User: A binder here has to cover greasy side chains while satisfying exposed backbone groups and nearby charges. The target is a HipA-like protein from Saprospira grandis, and the binder is an 83-residue minibinder.

Target: MRKATVLFKGEEAADIWQEKDGSFGFRYRDAWFADPLRPSIIFRMPKSQQEYRSEHLFAYFFSILPEGGFRKRLCRDLKIDEDDDFGLLLRLAVEDATGAITLKDVEDV

Starting binder: SEYVTRQMLAVMFAIESTKEFRKYIRDILLKNYGDEITEEEANKIADEVEKIRIDNLSKKDFSPDELREIRSQFRKILKKYLN

Co-folded model of the target and the binder:
Amino acid sequence: MRKATVLFKGEEAADIWQEKDGSFGFRYRDAWFADPLRPSIIFRMPKSQQEYRSEHLFAYFFSILPEGGFRKRLCRDLKIDEDDDFGLLLRLAVEDATGAITLKDVEDV
Amino acid sequence: SEYVTRQMLAVMFAIESTKEFRKYIRDILLKNYGDEITEEEANKIADEVEKIRIDNLSKKDFSPDELREIRSQFRKILKKYLN
């Protein structure tokens, strides 16, 4: 299982992980979820639900990944499997234009 | 354009507010293409991108192919104004 901490403006808000079967999970941290003053950090994954599961990498995280020729060059340079979306996500310090959501690598659990 | 279309797609999933979404799209466009487009054109592009976001607002799950298609639609919009 590979796992990263999801930060919102530098604060630990959630975890994202990939299971051995290749499926994905996302879960708001208990303190973040319970606090009504803490926002849903991703619009399409609101705090109406603490945990999300998916066969595919969640749309937000997939959408910040490079694609096409740039992805091929980047994966070649970093020696990452071009088809490994989660591996690419963990190795890249990718951000959307807001800069609010970042990842911190966490060792295998 | 790869960076810009990637950012458009990402904020589509991160941001609920039409006002905030349009602001970020316009800001990205002017930062990356300010020498090629006017503020009026940036607003028009943001409107077209917002329409695509709204058309997909009710959809709960997206496959990789669907996300690539949306990114392709964003690229086509940009092409109308940049080249």

What does the site offer?

Model: Target loops present F43, R44, the L65 to E67 stretch and the E95 to T98 stretch, beside a helical patch containing A59, Y60, F62 and S63. All structures and binding outcomes here are computed, not measured. Each candidate is compared with the parent, the best design so far.

User: Binder Y24, in helix 2, rests against target T98. What happens to binding with Y24L?

Model: It likely goes up. Leucine keeps the T98 contact, suggesting that a smaller aliphatic group suffices, though the contacts don't explain the gain. This candidate becomes the parent.

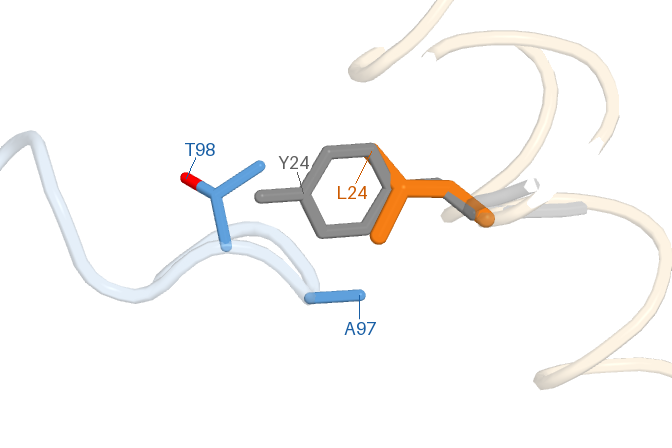
Y24L near target A97 and T98, with the old side chain gray, the new one orange and target residues blue. Only one of the repeated predictions is pictured each time, with dashes for its possible hydrogen bonds; the discussion ignores those that don't recur across predictions.

User: Binder A10, in helix 1, sits against target Y60 and S63. How would you characterise A10S?

Model: Unfavourable: predicted binding suffers. Serine only grazes target S63, I64 and A97, and binder R6 and Q7 lose hydrogen bonds. In this parent, the hydroxyl may unsettle a close fit.

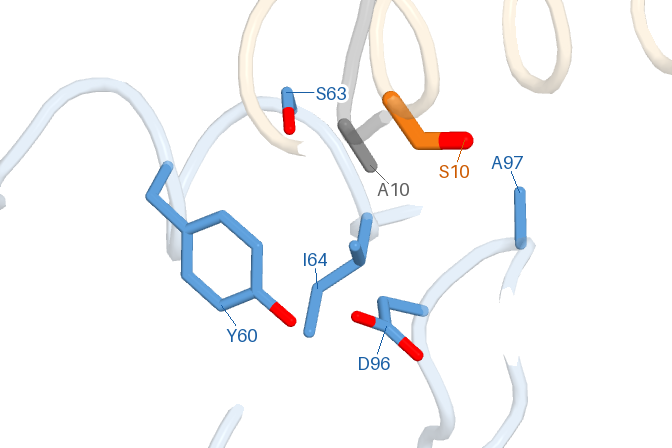
A10S with target Y60, S63, I64, D96 and A97.

User: Binder Q7 hydrogen-bonds to the backbone of target E95 and A97 and touches D96 and A97. Tighter or looser after Q7L?

Model: Much looser, by prediction. Leucine retains only the A97 contact, and binder R6 loses its bond to target I64. This parent seems to depend on the glutamine amide, whose bonds a hydrocarbon cannot reproduce.

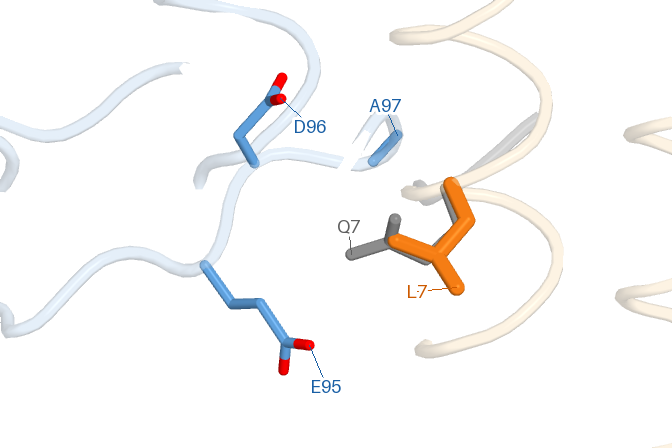
Q7L with target E95, D96 and A97.

User: Binder R6 bonds to the target's I64 backbone and lies along I64, L65 and P66. Binder M12 brushes target R44, and binder F62 touches target A59. Does R6D/M12Q/F62Y disrupt association?

Model: Yes, severely in the model, which finds no reliable placement for the binder. Aspartate lacks arginine's reach and hydrogen-bond donors, a plausible cause, but the replacements aren't tested separately.

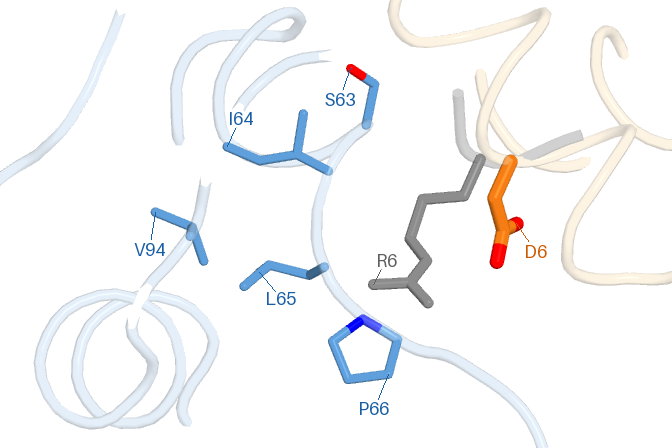
R6D with target S63, I64, L65, P66 and V94.

User: Is R6F/Q7H neutral, given that both original binder residues bond to target backbone?

Model: No, it is predicted to be highly detrimental, and the binding arrangement becomes uncertain. Rigid rings may be unable to follow the paths of those flexible polar side chains.

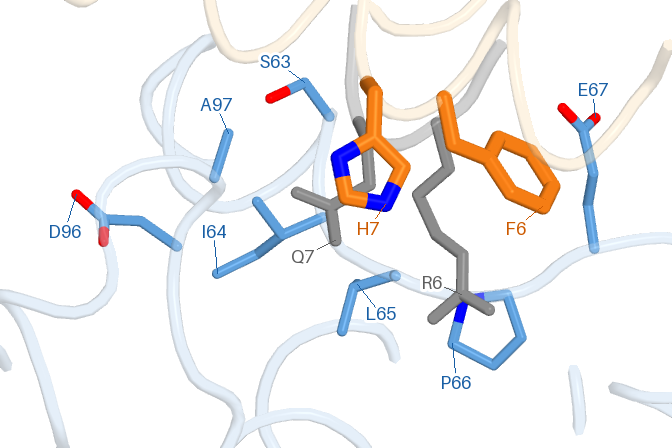
R6F/Q7H with target S63 to E67, D96 and A97.

User: What happens with R6Q alone, at the binder position lying along target I64 to P66?

Model: Binding likely goes down. Glutamine bonds to the backbone of target I64 and L65, but no longer lies against L65 and P66. Binder E2 and R71 also lose backbone bonds. Hydrogen bonding alone seems insufficient, so arginine's length or charge probably matters.

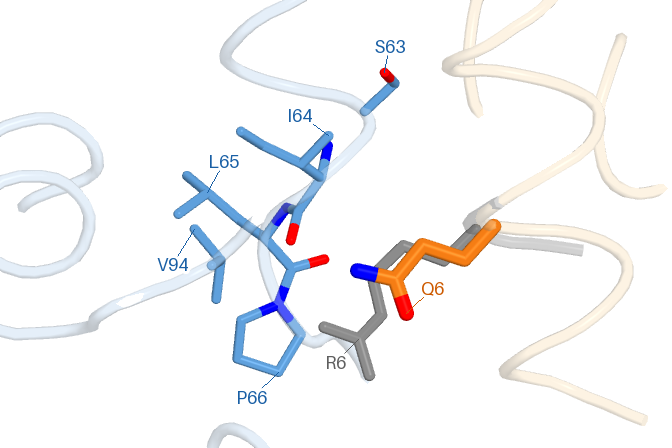
R6Q with target S63, I64, L65, P66 and V94.

User: Binder L57, in a loop, contacts target F43, while binder L67, in helix 4, contacts target A59 and F62. What is the effect of L57A/L67M?

Model: Strongly unfavourable, as modelled. Methionine keeps those contacts and adds target S63, but alanine leaves F43 and only skims R44. Binder R6 and Q7 lose bonds too. Uncovering the F43 ring could be costly, though either replacement may contribute.

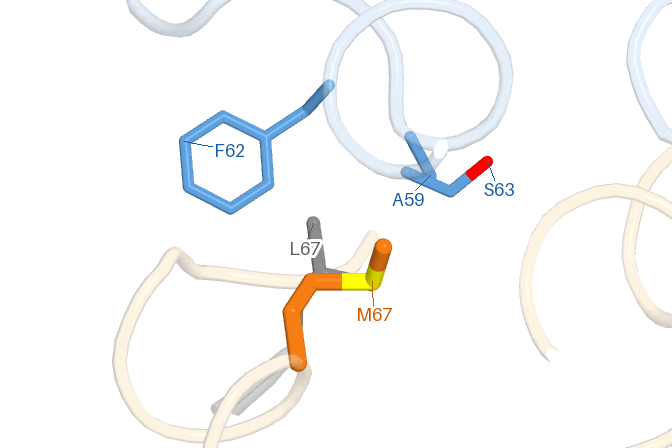
L67M with target A59, F62 and S63.

User: Binder A14 touches target Y60 and shares a backbone hydrogen bond with F43. Binder R71 bonds to the target's S63 and L65 backbone and forms a salt bridge with E67. Tighter or looser after A14D/R71M?

Model: Far looser is the prediction, with no trustworthy bound structure. The pair puts a charge beside nonpolar surface and removes a salt bridge, and either might be damaging.

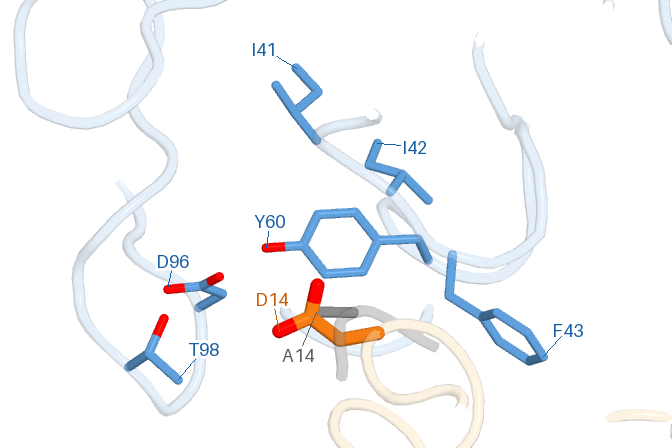
A14D with target I41, I42, F43, Y60, D96 and T98.

User: Binder L9 touches target S63. Binder F13 lies against target R44, A59 and Y60, with backbone bonds to F43 and R44, and binder F62 meets A59. Does L9T/F13I/F62E disrupt association?

Model: Yes, the model expects major disruption. Threonine and isoleucine keep the side-chain contacts, and glutamate gains a salt bridge with target R44. However, the backbone bond to F43 goes, as do bonds from binder R6 and Q7. Adding β-branched residues, which suit helices poorly, may distort helix 1.

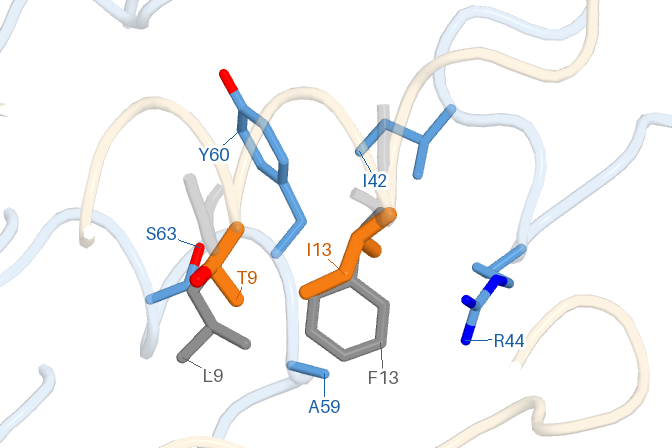
F13I and L9T with target I42, R44, A59, Y60 and S63.

User: Binder E16 touches target F43, binder N56 has a backbone-mediated bond with target R44, and binder R6 follows the target's I64 loop. Is R6E/E16M/N56D neutral?

Model: No, computed binding is much worse, and the binder's position is unresolved. A carboxylate at binder position 6 cannot donate to backbone carbonyls, which may explain part of the combined loss.

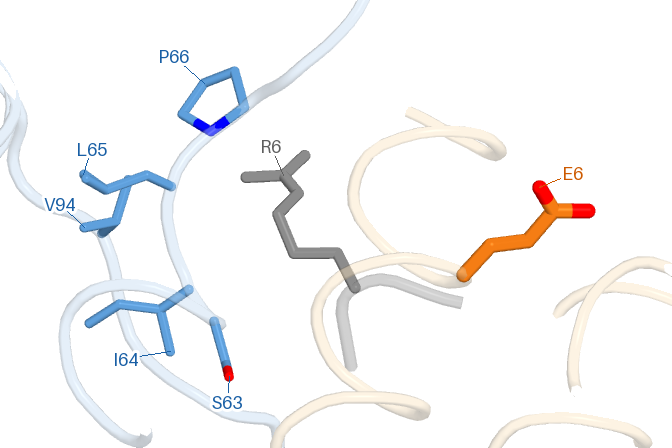
R6E overlaid on the parent's pose, with target S63 to P66 and V94.

User: What happens with R6L/E16Q/L57N, which alters that same arginine and the binder's E16 and L57 contacts with target F43?

Model: Binding likely falls steeply, and no dependable complex emerges. Leucine cannot supply arginine's polar interactions, and asparagine is probably a poor cover for an aromatic ring.

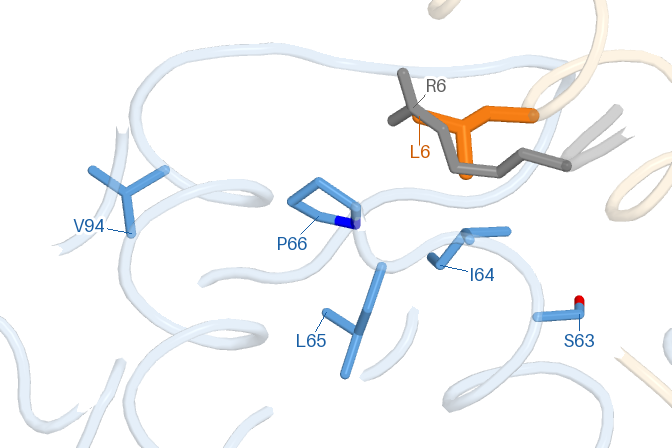
R6L with target S63, I64, L65, P66 and V94.

User: Binder Q7 engages target E95 to A97, L9 meets target S63, and binder F62 meets target A59. How would you characterise Q7V/L9M/F62M?

Model: Very unfavourable in the prediction. Valine touches A97 without hydrogen bonding, M9 keeps S63, and binder M62 merely brushes target H56. Losing both the amide and an aromatic contact may be too much for this parent.

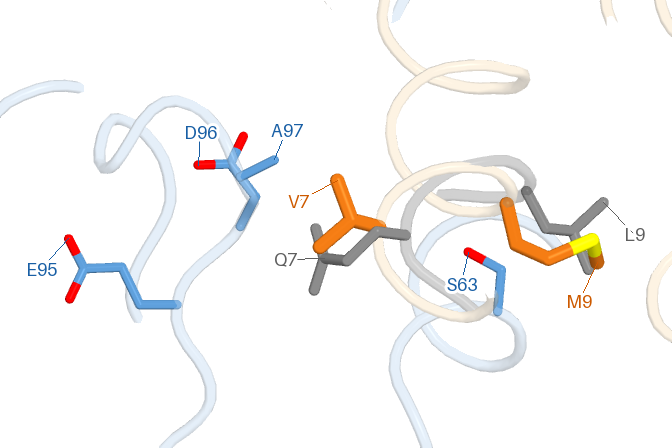
Q7V and L9M with target S63, E95, D96 and A97.

User: Tighter or looser after Q7M/M12F, changing that glutamine and the binder methionine that grazes target R44?

Model: Looser, according to the model. M7 keeps only target A97, while F12 remains marginal against R44. Binder F13 also loses its backbone bond to target F43. The missing amide is a reasonable suspect, though it isn't isolated here.

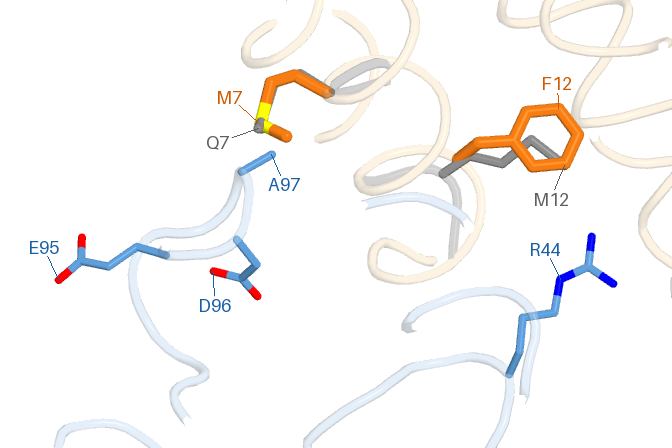
Q7M/M12F with target R44, E95, D96 and A97.

User: Binder R6 lies along target I64 to P66, L24 touches target T98, and L67 touches target A59 and F62. Does R6F/L24I/L67I disrupt association?

Model: Yes, predicted association is far weaker, with no credible docked arrangement. The isoleucines are chemically conservative, so suspicion falls on losing R6, although their branching could also matter.

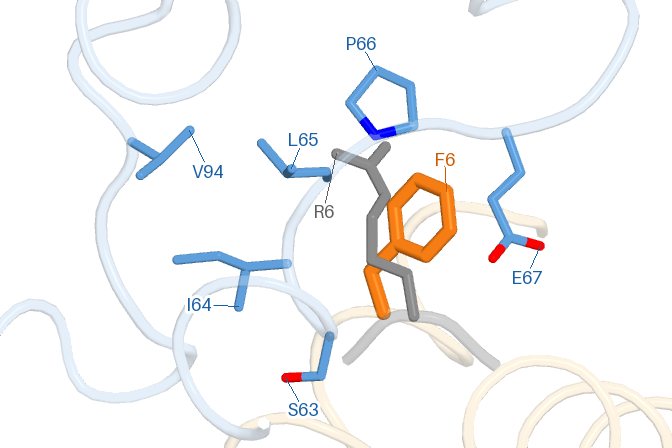
R6F with target S63 to E67 and V94.

User: Binder R53, in helix 3, lightly touches target F43, and R68, in helix 4, skims target F62 and E67. Is R53Y/R68F neutral?

Model: No, it is expected to be very detrimental. Phenylalanine settles against target F62 and E67, but tyrosine finds no lasting partner, and binder R6 and F13 lose hydrogen bonds. Added contact at the edge may come at the expense of the central fit.

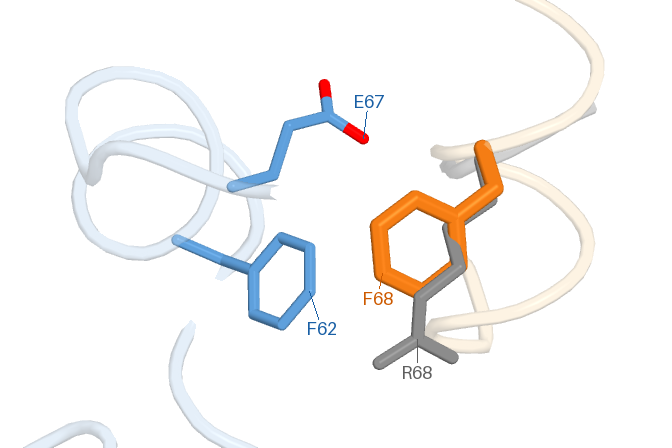
R68F with target F62 and E67.

User: Binder A10 touches target Y60 and S63, A14 meets target Y60 and the F43 backbone, and L67 meets target A59 and F62. What happens with A10S/A14L/L67V?

Model: Binding likely goes up, and this candidate becomes the parent. L14 keeps alanine's contacts and reaches target I42 and T98. V67 adds target S63, while S10 makes only light contacts. Binder F13 loses its backbone bonds, but M12 gains one with target R44. Leucine plausibly fills spare nonpolar space, yet the credit belongs to the combination, which includes a serine that was unfavourable alone.

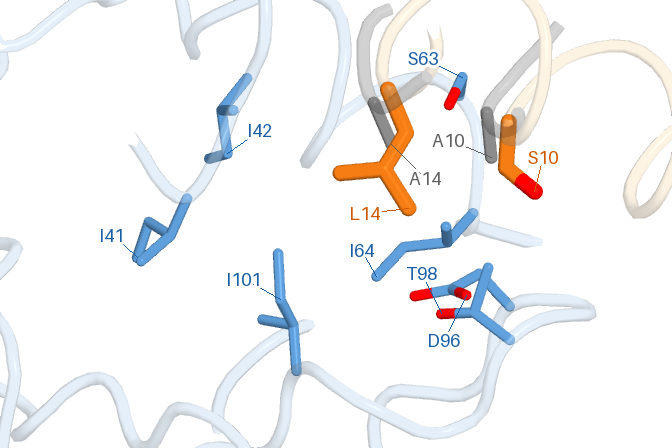
A14L and A10S with target I41, I42, S63, I64, D96, T98 and I101.

User: Binder M12 now has that backbone-mediated bond with target R44, which binder K60, in a loop, only grazes. What is the effect of M12F/K60M?

Model: Favourable: predicted binding improves, making this the parent. F12 preserves the bond, and M60 lies against target F43 and R44. Methionine may help by covering the ring and removing a positive charge near arginine, though F12 could contribute.

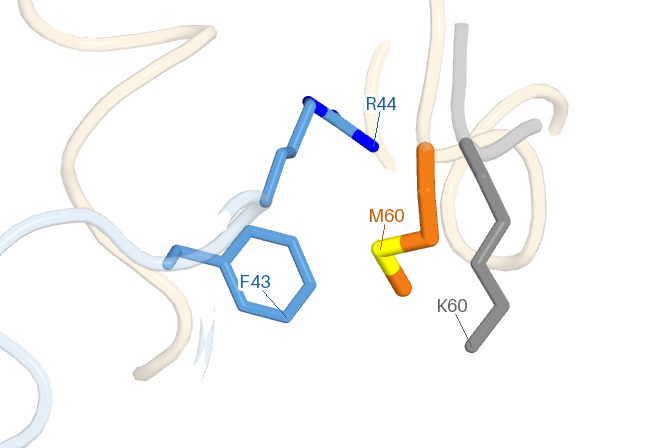
K60M with target F43 and R44.

User: Binder R75 forms a salt bridge with target E67, while binder D55 and K79 have no persistent target contacts. Tighter or looser after D55A/R75E/K79E?

Model: Neither, really, by prediction, so the parent stays. None of the new residues holds a contact, and binder F12 loses its bond with target R44. The R75 bridge appears dispensable, perhaps because binder R71 also pairs with E67.

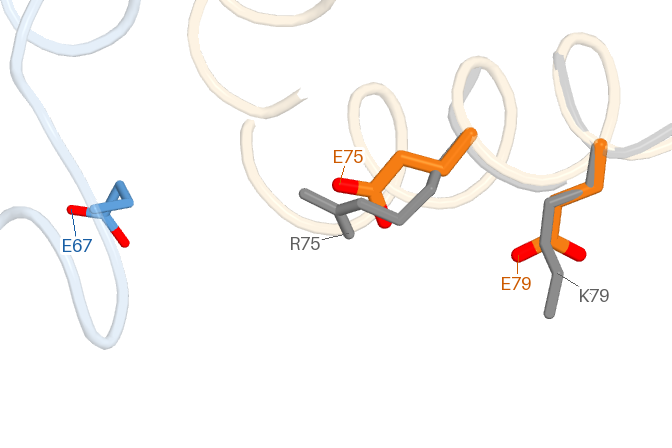
R75E and K79E with target E67.

User: In this parent, binder Q7 still bonds to the target's E95 and A97 backbone and touches A97. Does Q7L disrupt association here?

Model: No, modelled association is about the same, and the parent is retained. Leucine now rests against target E95 and D96. The same replacement was very costly earlier, so the intervening changes may have reduced reliance on the amide.

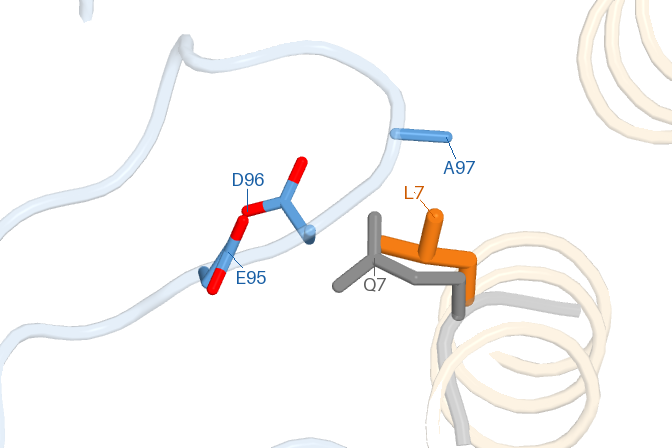
Q7L with target E95, D96 and A97.

User: Which design comes out best overall?

Model: The one carrying A10S/M12F/A14L/Y24L/K60M/L67V. It is predicted to bind far better than the start, with a confidently modelled interface.

Final binder: SEYVTRQMLSVFFLIESTKEFRKLIRDILLKNYGDEITEEEANKIADEVEKIRIDNLSKMDFSPDEVREIRSQFRKILKKYLN

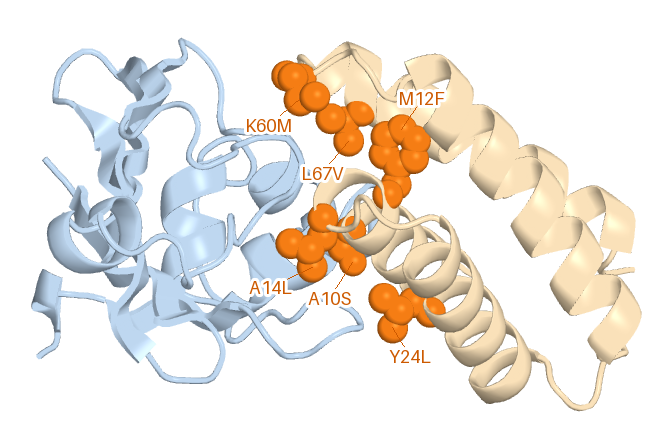
The final complex, with the target pale blue, the binder pale orange and side chains that differ from the start as orange spheres.

User: What does this target want from a binder?

Model: The predictions favour a nonpolar centre bordered by polar anchors. Binder F13 covers target R44, A59, Y60 and S63, and L14 extends towards I42 and T98. Binder L57 and M60 shield target F43, while binder V67 and P64 meet target F62. Leucine is preferred to tyrosine at binder position 24.

Among the anchors, they favour arginine at binder position 6, along target L65 and P66, since every candidate replacing it fares worse. Binder R71 supplies a positive partner for target E67. Glutamine at binder position 7 suits the target's E95 and A97 backbone, although leucine is tolerated in the final design.

They argue against acidic residues at binder positions 6 and 14, small or polar residues at 57, and aromatics at 53 and 68 together. Most of those warnings come from combined replacements, and binder positions 7 and 10 show that a side chain's predicted value can depend on the rest of the design.